An aspartate on a helix of the FkbM methyltransferase domain-containing protein from Sphingomonas is the landmark of this site: side chains and backbone from a 114-residue nanobody gather around it. Structures and binding outcomes here all come from computation, and none has been measured.

The target sequence is: MLSQGADPATFHISENGDAQIRIETIDAFCAENGIERIDFLKIDTEGHDLEVLKGAVAMLDAGRVVAVQVEAGMNPENTFHIPFEALKAFLEDHGYRLFGFYDQVTEWPTKQPHLRRANPMFVSHEIFSKAR

The starting nanobody is: QVQLVESGGGLVQAGGSLRLSCAASGSTILFFNMGWYRQAPGKQRELVAAISSGGSTNYADSVKGRFTLSRDNAKNTVYLQMNSLKPEDTAVYYCNVFGNREYWGQGTQVTVSS

This is the structural model for those sequences.
């Protein structure tokens, strides 16, 4: 959910005789609602986090999102979540740097000690560089 | 990715006016701070005018009172109105956006003859 500084909101609008469902990207939602800054964006879509990020590129590139947290798959057995490497590459290309990992979950389906999932948080390099 | 295309440059006599446009595509400019820079041959690129996402403007001393920068978010475009042009305003004019990432246009030539 969007905090002050906005979480993603998705609405689906069907035009073919079904109930209309409208899908809004983060960029579109922020433009429509006059939101010019997101202090913390948490994305929790179980496999769609990269698609959500792609809908926020204007906000990300403009430096309007201070911190973003995603839900990342941490090993090959986890096919539910986007691989950490893909999320990291995308966010670094848009000016973000890894701050830390949160909410770590081990590989419970096979009772093994390695990570299955974590929630990495990334921070805007530009915003925090200027804070020094 | 934001792509920026400048237009409206050309040849004009001193004292004349031109209006430069910077049309953006690929993303909205709504969230970006934007600027116009210029570069004369053999000189460094210099800031001419900047406009924040909120509409606040700032101008180089050499153009204050003569140039006006505005934005039209509905058209995804910024405009530089250049009045009382002087030969020393002759340069290639570049539009940019800046934030976490910086994007530049290819530039438009402005030539002011005496």
């Amino acid at each position: 959910m969007l905090s002050q500084g906005a979480d993603p909101a998705t609405f689906h609008i069907s035009e073919n005789g079904d109930a209309q469902i409208r899908i809004e990207t983060i960029d579109a939602f922020c433009a429509e609602n006059g939101i010019e800054r997101i202090d913390f964006l948490k994305i929790d879509t179980e496999g769609h986090d990269l698609e959500v990020l792609k809908g926020a590129v204007a906000m990300l590139d403009a430096g309007r999102v201070v911190a973003v947290q995603v839900e990342a798959g941490m090993n090959p057995e986890n096919t539910f979540h986007i691989p950490f490497e893909a999320l990291k590459a995308f966010l670094e290309d848009h000016g973000y740097r890894l701050f830390g990992f949160y909410d770590q979950v081990t590989e419970w389906p096979t009772k093994q000690p390695h990570l299955r999932r974590a929630n990495p948080m990334f921070v805007s390099h530009e915003i925090f560089s200027k804070a020094r | 990715q934001v792509q920026l295309v400048e237009s409206g440059g050309g040849l004009v006599q001193a004292g004349g006016s031109l209006r430069l446009s910077c049309a953006a595509s690929g993303s909205t400019i709504l969230f970006f701070n934007m600027g116009w820079y210029r570069q004369a041959p053999g000189k460094q690129r210099e800031l001419v005018a900047a406009i924040s996402s909120g509409g606040s403007t700032n101008y180089a001393d050499s153009v204050k009172g003569r140039f006006t920068l505005s934005r039209d978010n509905a058209k995804n475009t910024v405009y530089l109105q250049m009045n009382s042009l002087k030969p020393e305003d002759t340069a290639v004019y570049y539009c940019n956006v800046f934030g976490n990432r910086e994007y530049w246009g290819q530039g438009t030539q402005v030539t002011v003859s005496s």

Numbering runs sequentially along each chain, without an antibody scheme. The aspartate is target D61, and it meets binder F32 from CDR1 and N100, R101 and Y103 from CDR3. Nearby, binder F31 lies against target C30, A31, A58 and M59, while target R64 hydrogen bonds with binder N33, S53 and the backbone of F31. This design begins as the current lead, and each mutant is made from and compared with the lead of the moment.

The first mutant changes L to R at position 30 and F to Y at position 98, and predicted binding is about the same. In CDR1, the arginine rests on target A31 as the leucine does, probably using the hydrocarbon part of its side chain. Neither ring at 98, in CDR3, keeps a steady hold on the target. The changes are not carried forward.

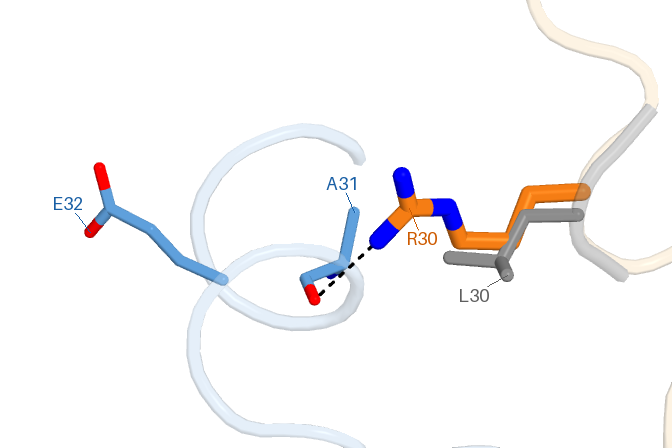
L to R at position 30 near target A31 and E32, with the old side chain gray, the new one orange and target residues blue. These views use one predicted model apiece and draw its polar contacts as dashes; the text counts only contacts that most of the models share.

Changing S to L at position 53 and Y to K at position 103 gives a predicted loss. The mutant has no reliable placement on the target, so only the old contacts can guide an explanation. Leucine cannot make the CDR2 serine's hydrogen bond to target R64, and lysine, despite its complementary charge, lacks the ring that covers target D61. Either could be responsible.

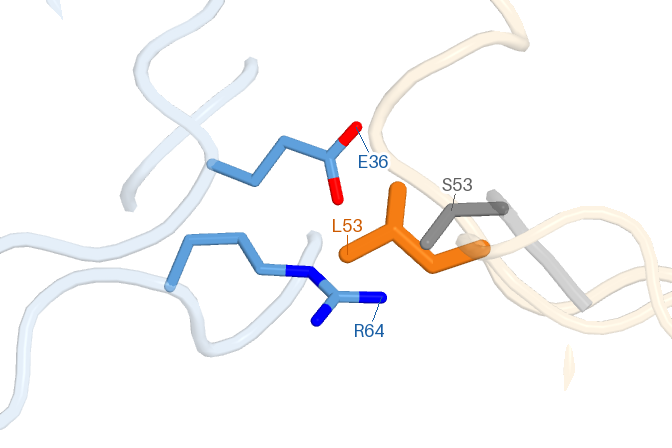
S to L at position 53, laid onto the earlier design's pose, near target E36 and R64.

With S to K at position 27 and N to D at position 100, the mutant ranks far lower, and its pose is uncertain. Binder S27 only grazes target A58, but N100 hydrogen bonds to the target's L60 backbone, Y96 and S124. Aspartate keeps the shape of asparagine while replacing a hydrogen bond donor with a negative charge, plausibly a poor trade beside backbone carbonyls and the acidic D61.

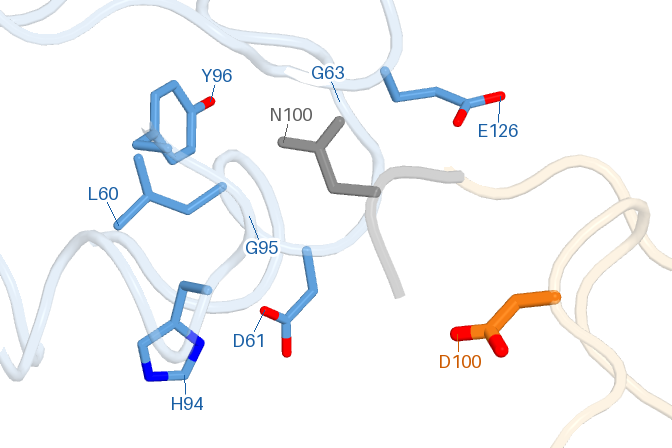
N to D at position 100, laid onto the earlier design's pose, among target L60, D61, Y96 and E126.

G to A at position 99, together with N to D at position 100, also brings a large predicted loss. No dependable complex emerges. Binder G99 skims target D61, A62 and E126, so an added methyl might crowd the loop. The aspartate shared with the previous mutant is the simpler suspect, although it is never tested alone.

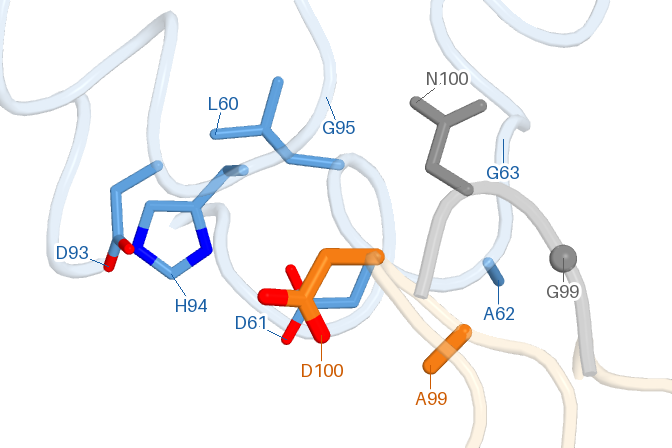
N to D at position 100 and G to A at position 99, laid onto the earlier design's pose, near target L60, D61 and G63.

Predicted affinity is much lower for G to R at position 99 with R to Y at position 101. Binder R101 forms a salt bridge with target D93 and lies against D61 and H94. Tyrosine gives up that charge, while arginine at 99 puts bulk where there was no side chain. With the binding mode unresolved, the two effects cannot be separated.

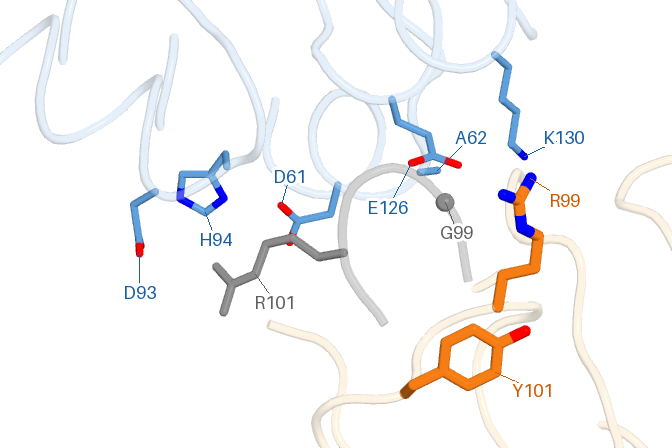
R to Y at position 101 and G to R at position 99, laid onto the earlier design's pose, near target D61, D93 and H94.

In CDR1, F to E at position 31 and N to Y at position 33 are predicted to destabilize the complex severely, leaving no trustworthy pose. Glutamate would bring a charge to the largely nonpolar patch around target A31 and M59 that the phenylalanine covers. Tyrosine at 33 may also be too long to reproduce the asparagine's hydrogen bond to target R64.

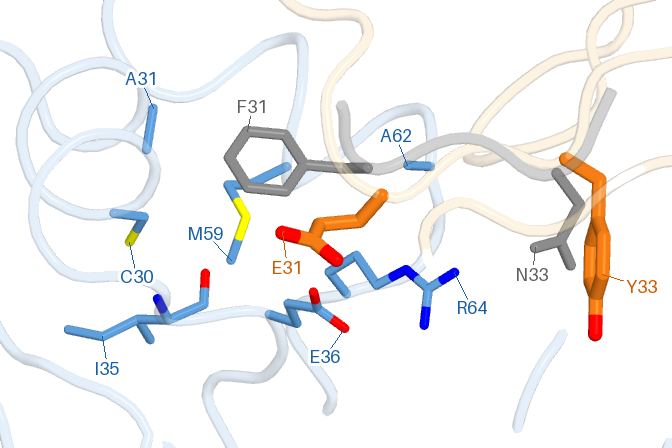
F to E at position 31 and N to Y at position 33, laid onto the earlier design's pose, near target A31, M59 and R64.

A mutant with N to Q at position 100 and R to I at position 101 ranks level with the current lead. Glutamine retains an amide, keeps the hydrogen bonds to target L60 and S124, and reaches the backbones of H94, G95 and E126. Isoleucine loses the salt bridge to target D93 but preserves the backbone bond to D61 and the packing on D61 and H94, while binder F32 picks up target A58. The salt bridge thus looks dispensable, though the new contacts may be compensating for it. The lead is unchanged.

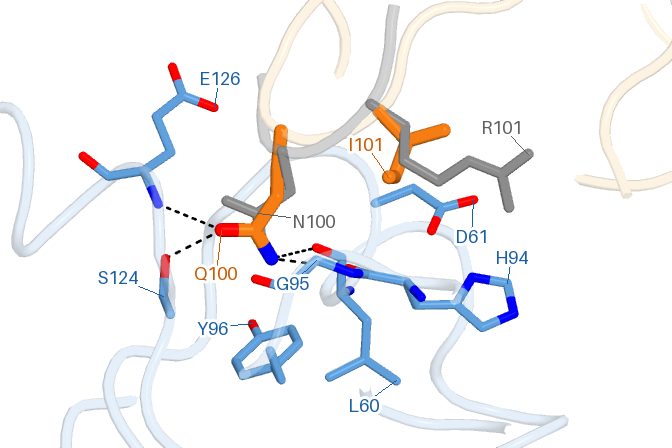
N to Q at position 100 and R to I at position 101, near target L60, D61, H94 and S124.

N to P at position 33 plus R to S at position 101 makes predicted binding far weaker. The mutant cannot be placed with confidence. Proline removes the side-chain bond to target R64 and constrains the CDR1 backbone. Serine may offer too little surface to target D61 and H94, which both arginine and isoleucine cover.

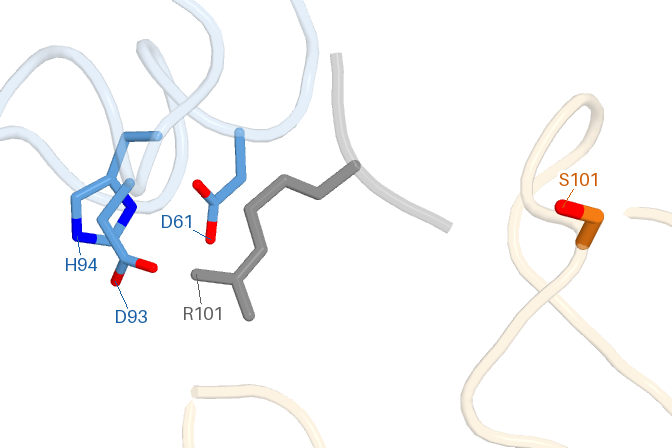
R to S at position 101, laid onto the earlier design's pose, near target D61, D93 and H94.

Changing F to W at position 98 and Y to W at position 103 yields a predicted gain. The larger ring at 98 lies against target R132, a contact neither phenylalanine nor tyrosine holds, and an indole is well suited to an arginine's flat, charged end. Binder W103 still covers target D61, without the tyrosine's hydrogen bond. Elsewhere, binder N96 gains a hydrogen bond and E102 a salt bridge to R132, and R101 forms a salt bridge with D61, while N100 loses its bond to target Y96. Engaging R132 is a likely source of the gain, though neither tryptophan is tested alone. Both enter the current lead.

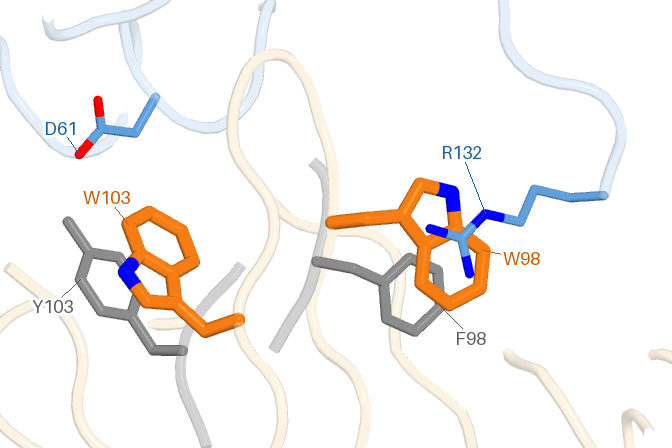
Y to W at position 103 and F to W at position 98, beside target D61 and R132.

Against this lead, L to F at position 30 with N to S at position 100 ranks much lower. Its docking is unreliable. Serine is probably too short to bridge the target's L60 and E126 backbones as the asparagine now does, and a rigid ring at 30 may fit poorly against target A31.

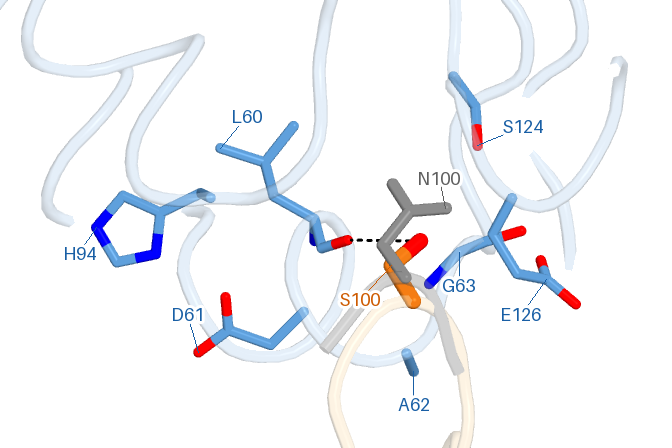
N to S at position 100, near target L60, D61 and E126.

A large predicted loss follows F to Y at position 31 and F to L at position 32. Both changes look conservative, yet no convincing pose remains. The added hydroxyl may have no room in the patch around target M59, and leucine offers a smaller surface to target A58, D61 and A62. At least one of these phenylalanines seems to need a close fit.

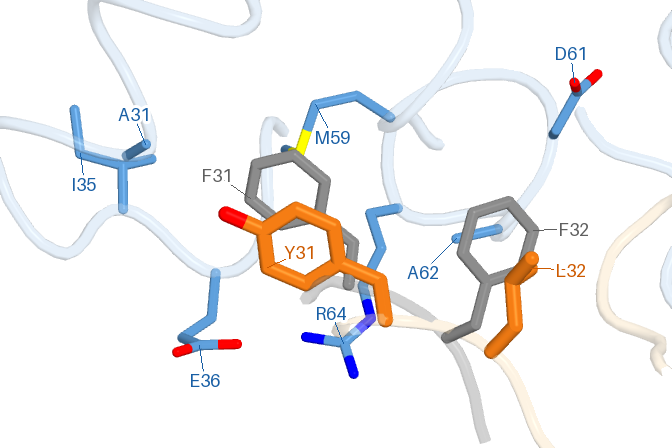
F to Y at position 31 and F to L at position 32, near target A31, M59, D61 and A62.

In CDR2, S to Y at position 53 and G to T at position 54 make predicted binding stronger. Tyrosine keeps a hydrogen bond to target R64 and adds packing against both R64 and E36, and binder F31 now leans on R64 too. Threonine, like the glycine, only brushes E36. The contacts point to the tyrosine, which offers a polar group and a broad face together, but the changes come as a pair and both join the current lead.

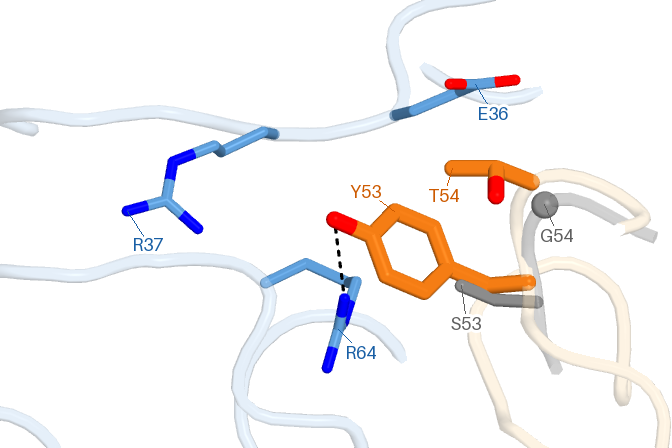
S to Y at position 53 and G to T at position 54, beside target E36, R37 and R64.

Predicted affinity falls steeply with Y to S at position 53 and N to Y at position 100, and the pose becomes doubtful. The reversion gives up the new packing on target E36 and R64, but earlier leads hold their pose with serine there. Suspicion therefore falls on the ring at 100, probably too bulky for the niche by target G63 and G95.

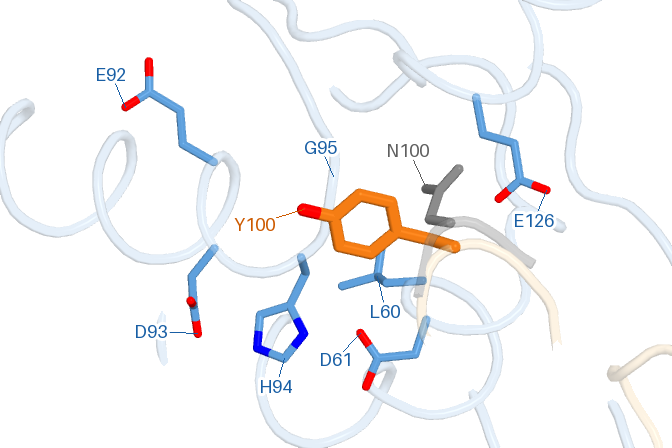
N to Y at position 100, near target L60, D61, H94 and G95.

The mutant carrying T to V at position 28 and N to L at position 100 ranks far below the current lead. It settles into no clear position. Binder T28 makes only glancing contact with target A58. Leucine is close to asparagine in size but cannot make its side-chain bonds to target L60, H94 and S124, which suggests that filling the space is not enough.

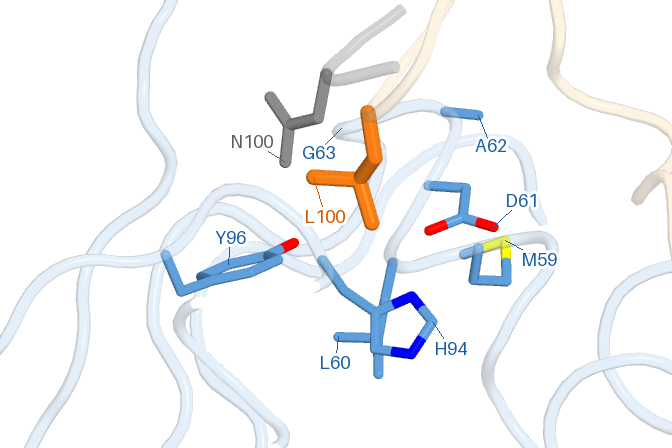
N to L at position 100, laid onto the earlier design's pose, near target L60, D61 and H94.

Y to D at position 53 and N to V at position 100 are predicted to destabilize the complex greatly, again without a credible pose. Aspartate could pair with target R64, but it removes the ring and brings a like charge near E36. Valine, branched and nonpolar, supplies none of the amide's hydrogen bonds.

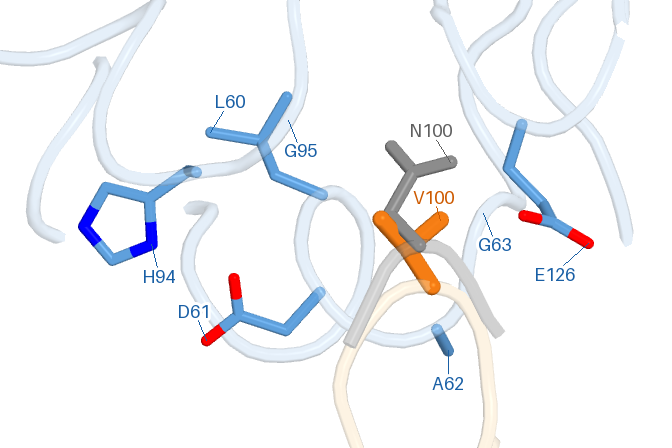
N to V at position 100, near target L60, D61, G63 and H94.

For S to H at position 27 with L to T at position 30, predicted binding is much weaker. The placement is uncertain, and the old contacts, a light touch on target A58 and packing on A31, do not explain so large a drop. An altered CDR1 shape is one possibility.

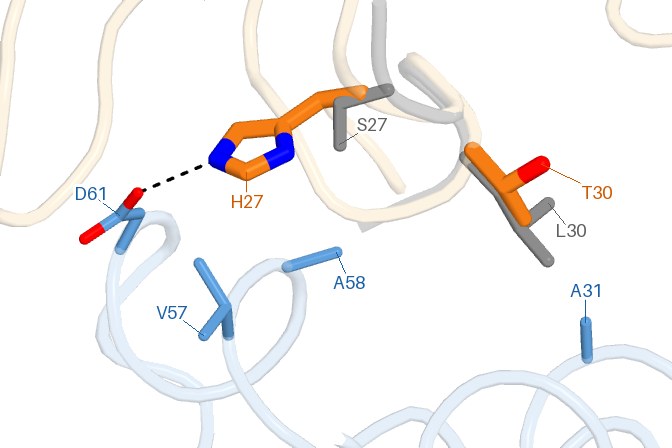
S to H at position 27 and L to T at position 30, near target A31 and A58.

Combining T to V at position 28 with L to R at position 30 raises predicted affinity. Valine swaps a hydroxyl for a methyl and packs against target A58, while arginine hydrogen bonds to the backbone of target A31. Each has appeared before with another partner, the arginine in an unchanged ranking and the valine in a large predicted loss that now seems attributable to leucine at 100. Neither can take sole credit here, and both are kept.

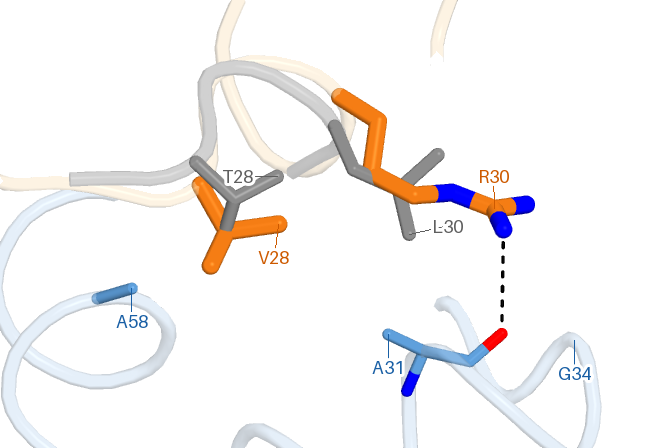
L to R at position 30 and T to V at position 28, near target A31, G34 and A58.

This mutant is the best design overall. It carries V28, R30, Y53, T54, W98 and W103 and ranks far higher than the start, with a moderately confident predicted interface.

Its sequence is: QVQLVESGGGLVQAGGSLRLSCAASGSVIRFFNMGWYRQAPGKQRELVAAISYTGSTNYADSVKGRFTLSRDNAKNTVYLQMNSLKPEDTAVYYCNVWGNREWWGQGTQVTVSS

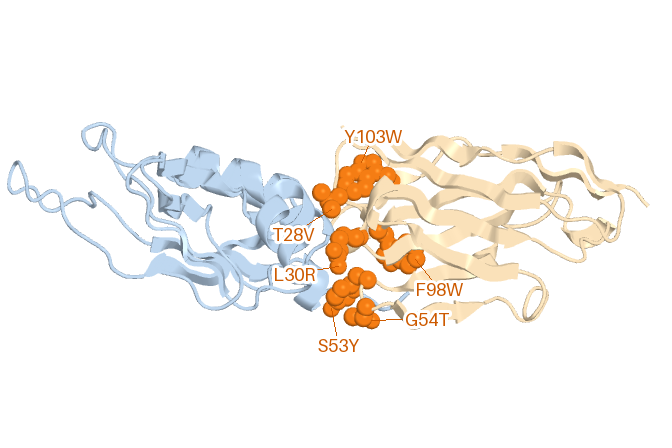
The whole final complex, with the target pale blue, the binder pale orange and side chains that differ from the start as orange spheres.

On this target, the predictions favor an amide at binder position 100, facing the target's L60 and H94 backbones and S124. Asparagine serves and glutamine appears tolerated, whereas every mutant with D, S, Y, L or V there ranks far lower, always alongside a second change. Around target D61, they favor backbone hydrogen bonds from positions 100 and 101, arginine or perhaps isoleucine at 101, and an aromatic ring at 103. Phenylalanines at 31 and 32 cover the nonpolar helical surface, flanked by valine at 28 on target A58 and arginine at 30 reaching the A31 backbone. The target's arginines appear to suit aromatic partners with polar support: binder Y53 for R64, and W98 with N96 and E102 for R132. The predictions argue against losing the amide at 100 or disturbing the phenylalanine pair, and suggest caution in replacing S27, N33 or G99, since every mutant that does so brings a large predicted loss.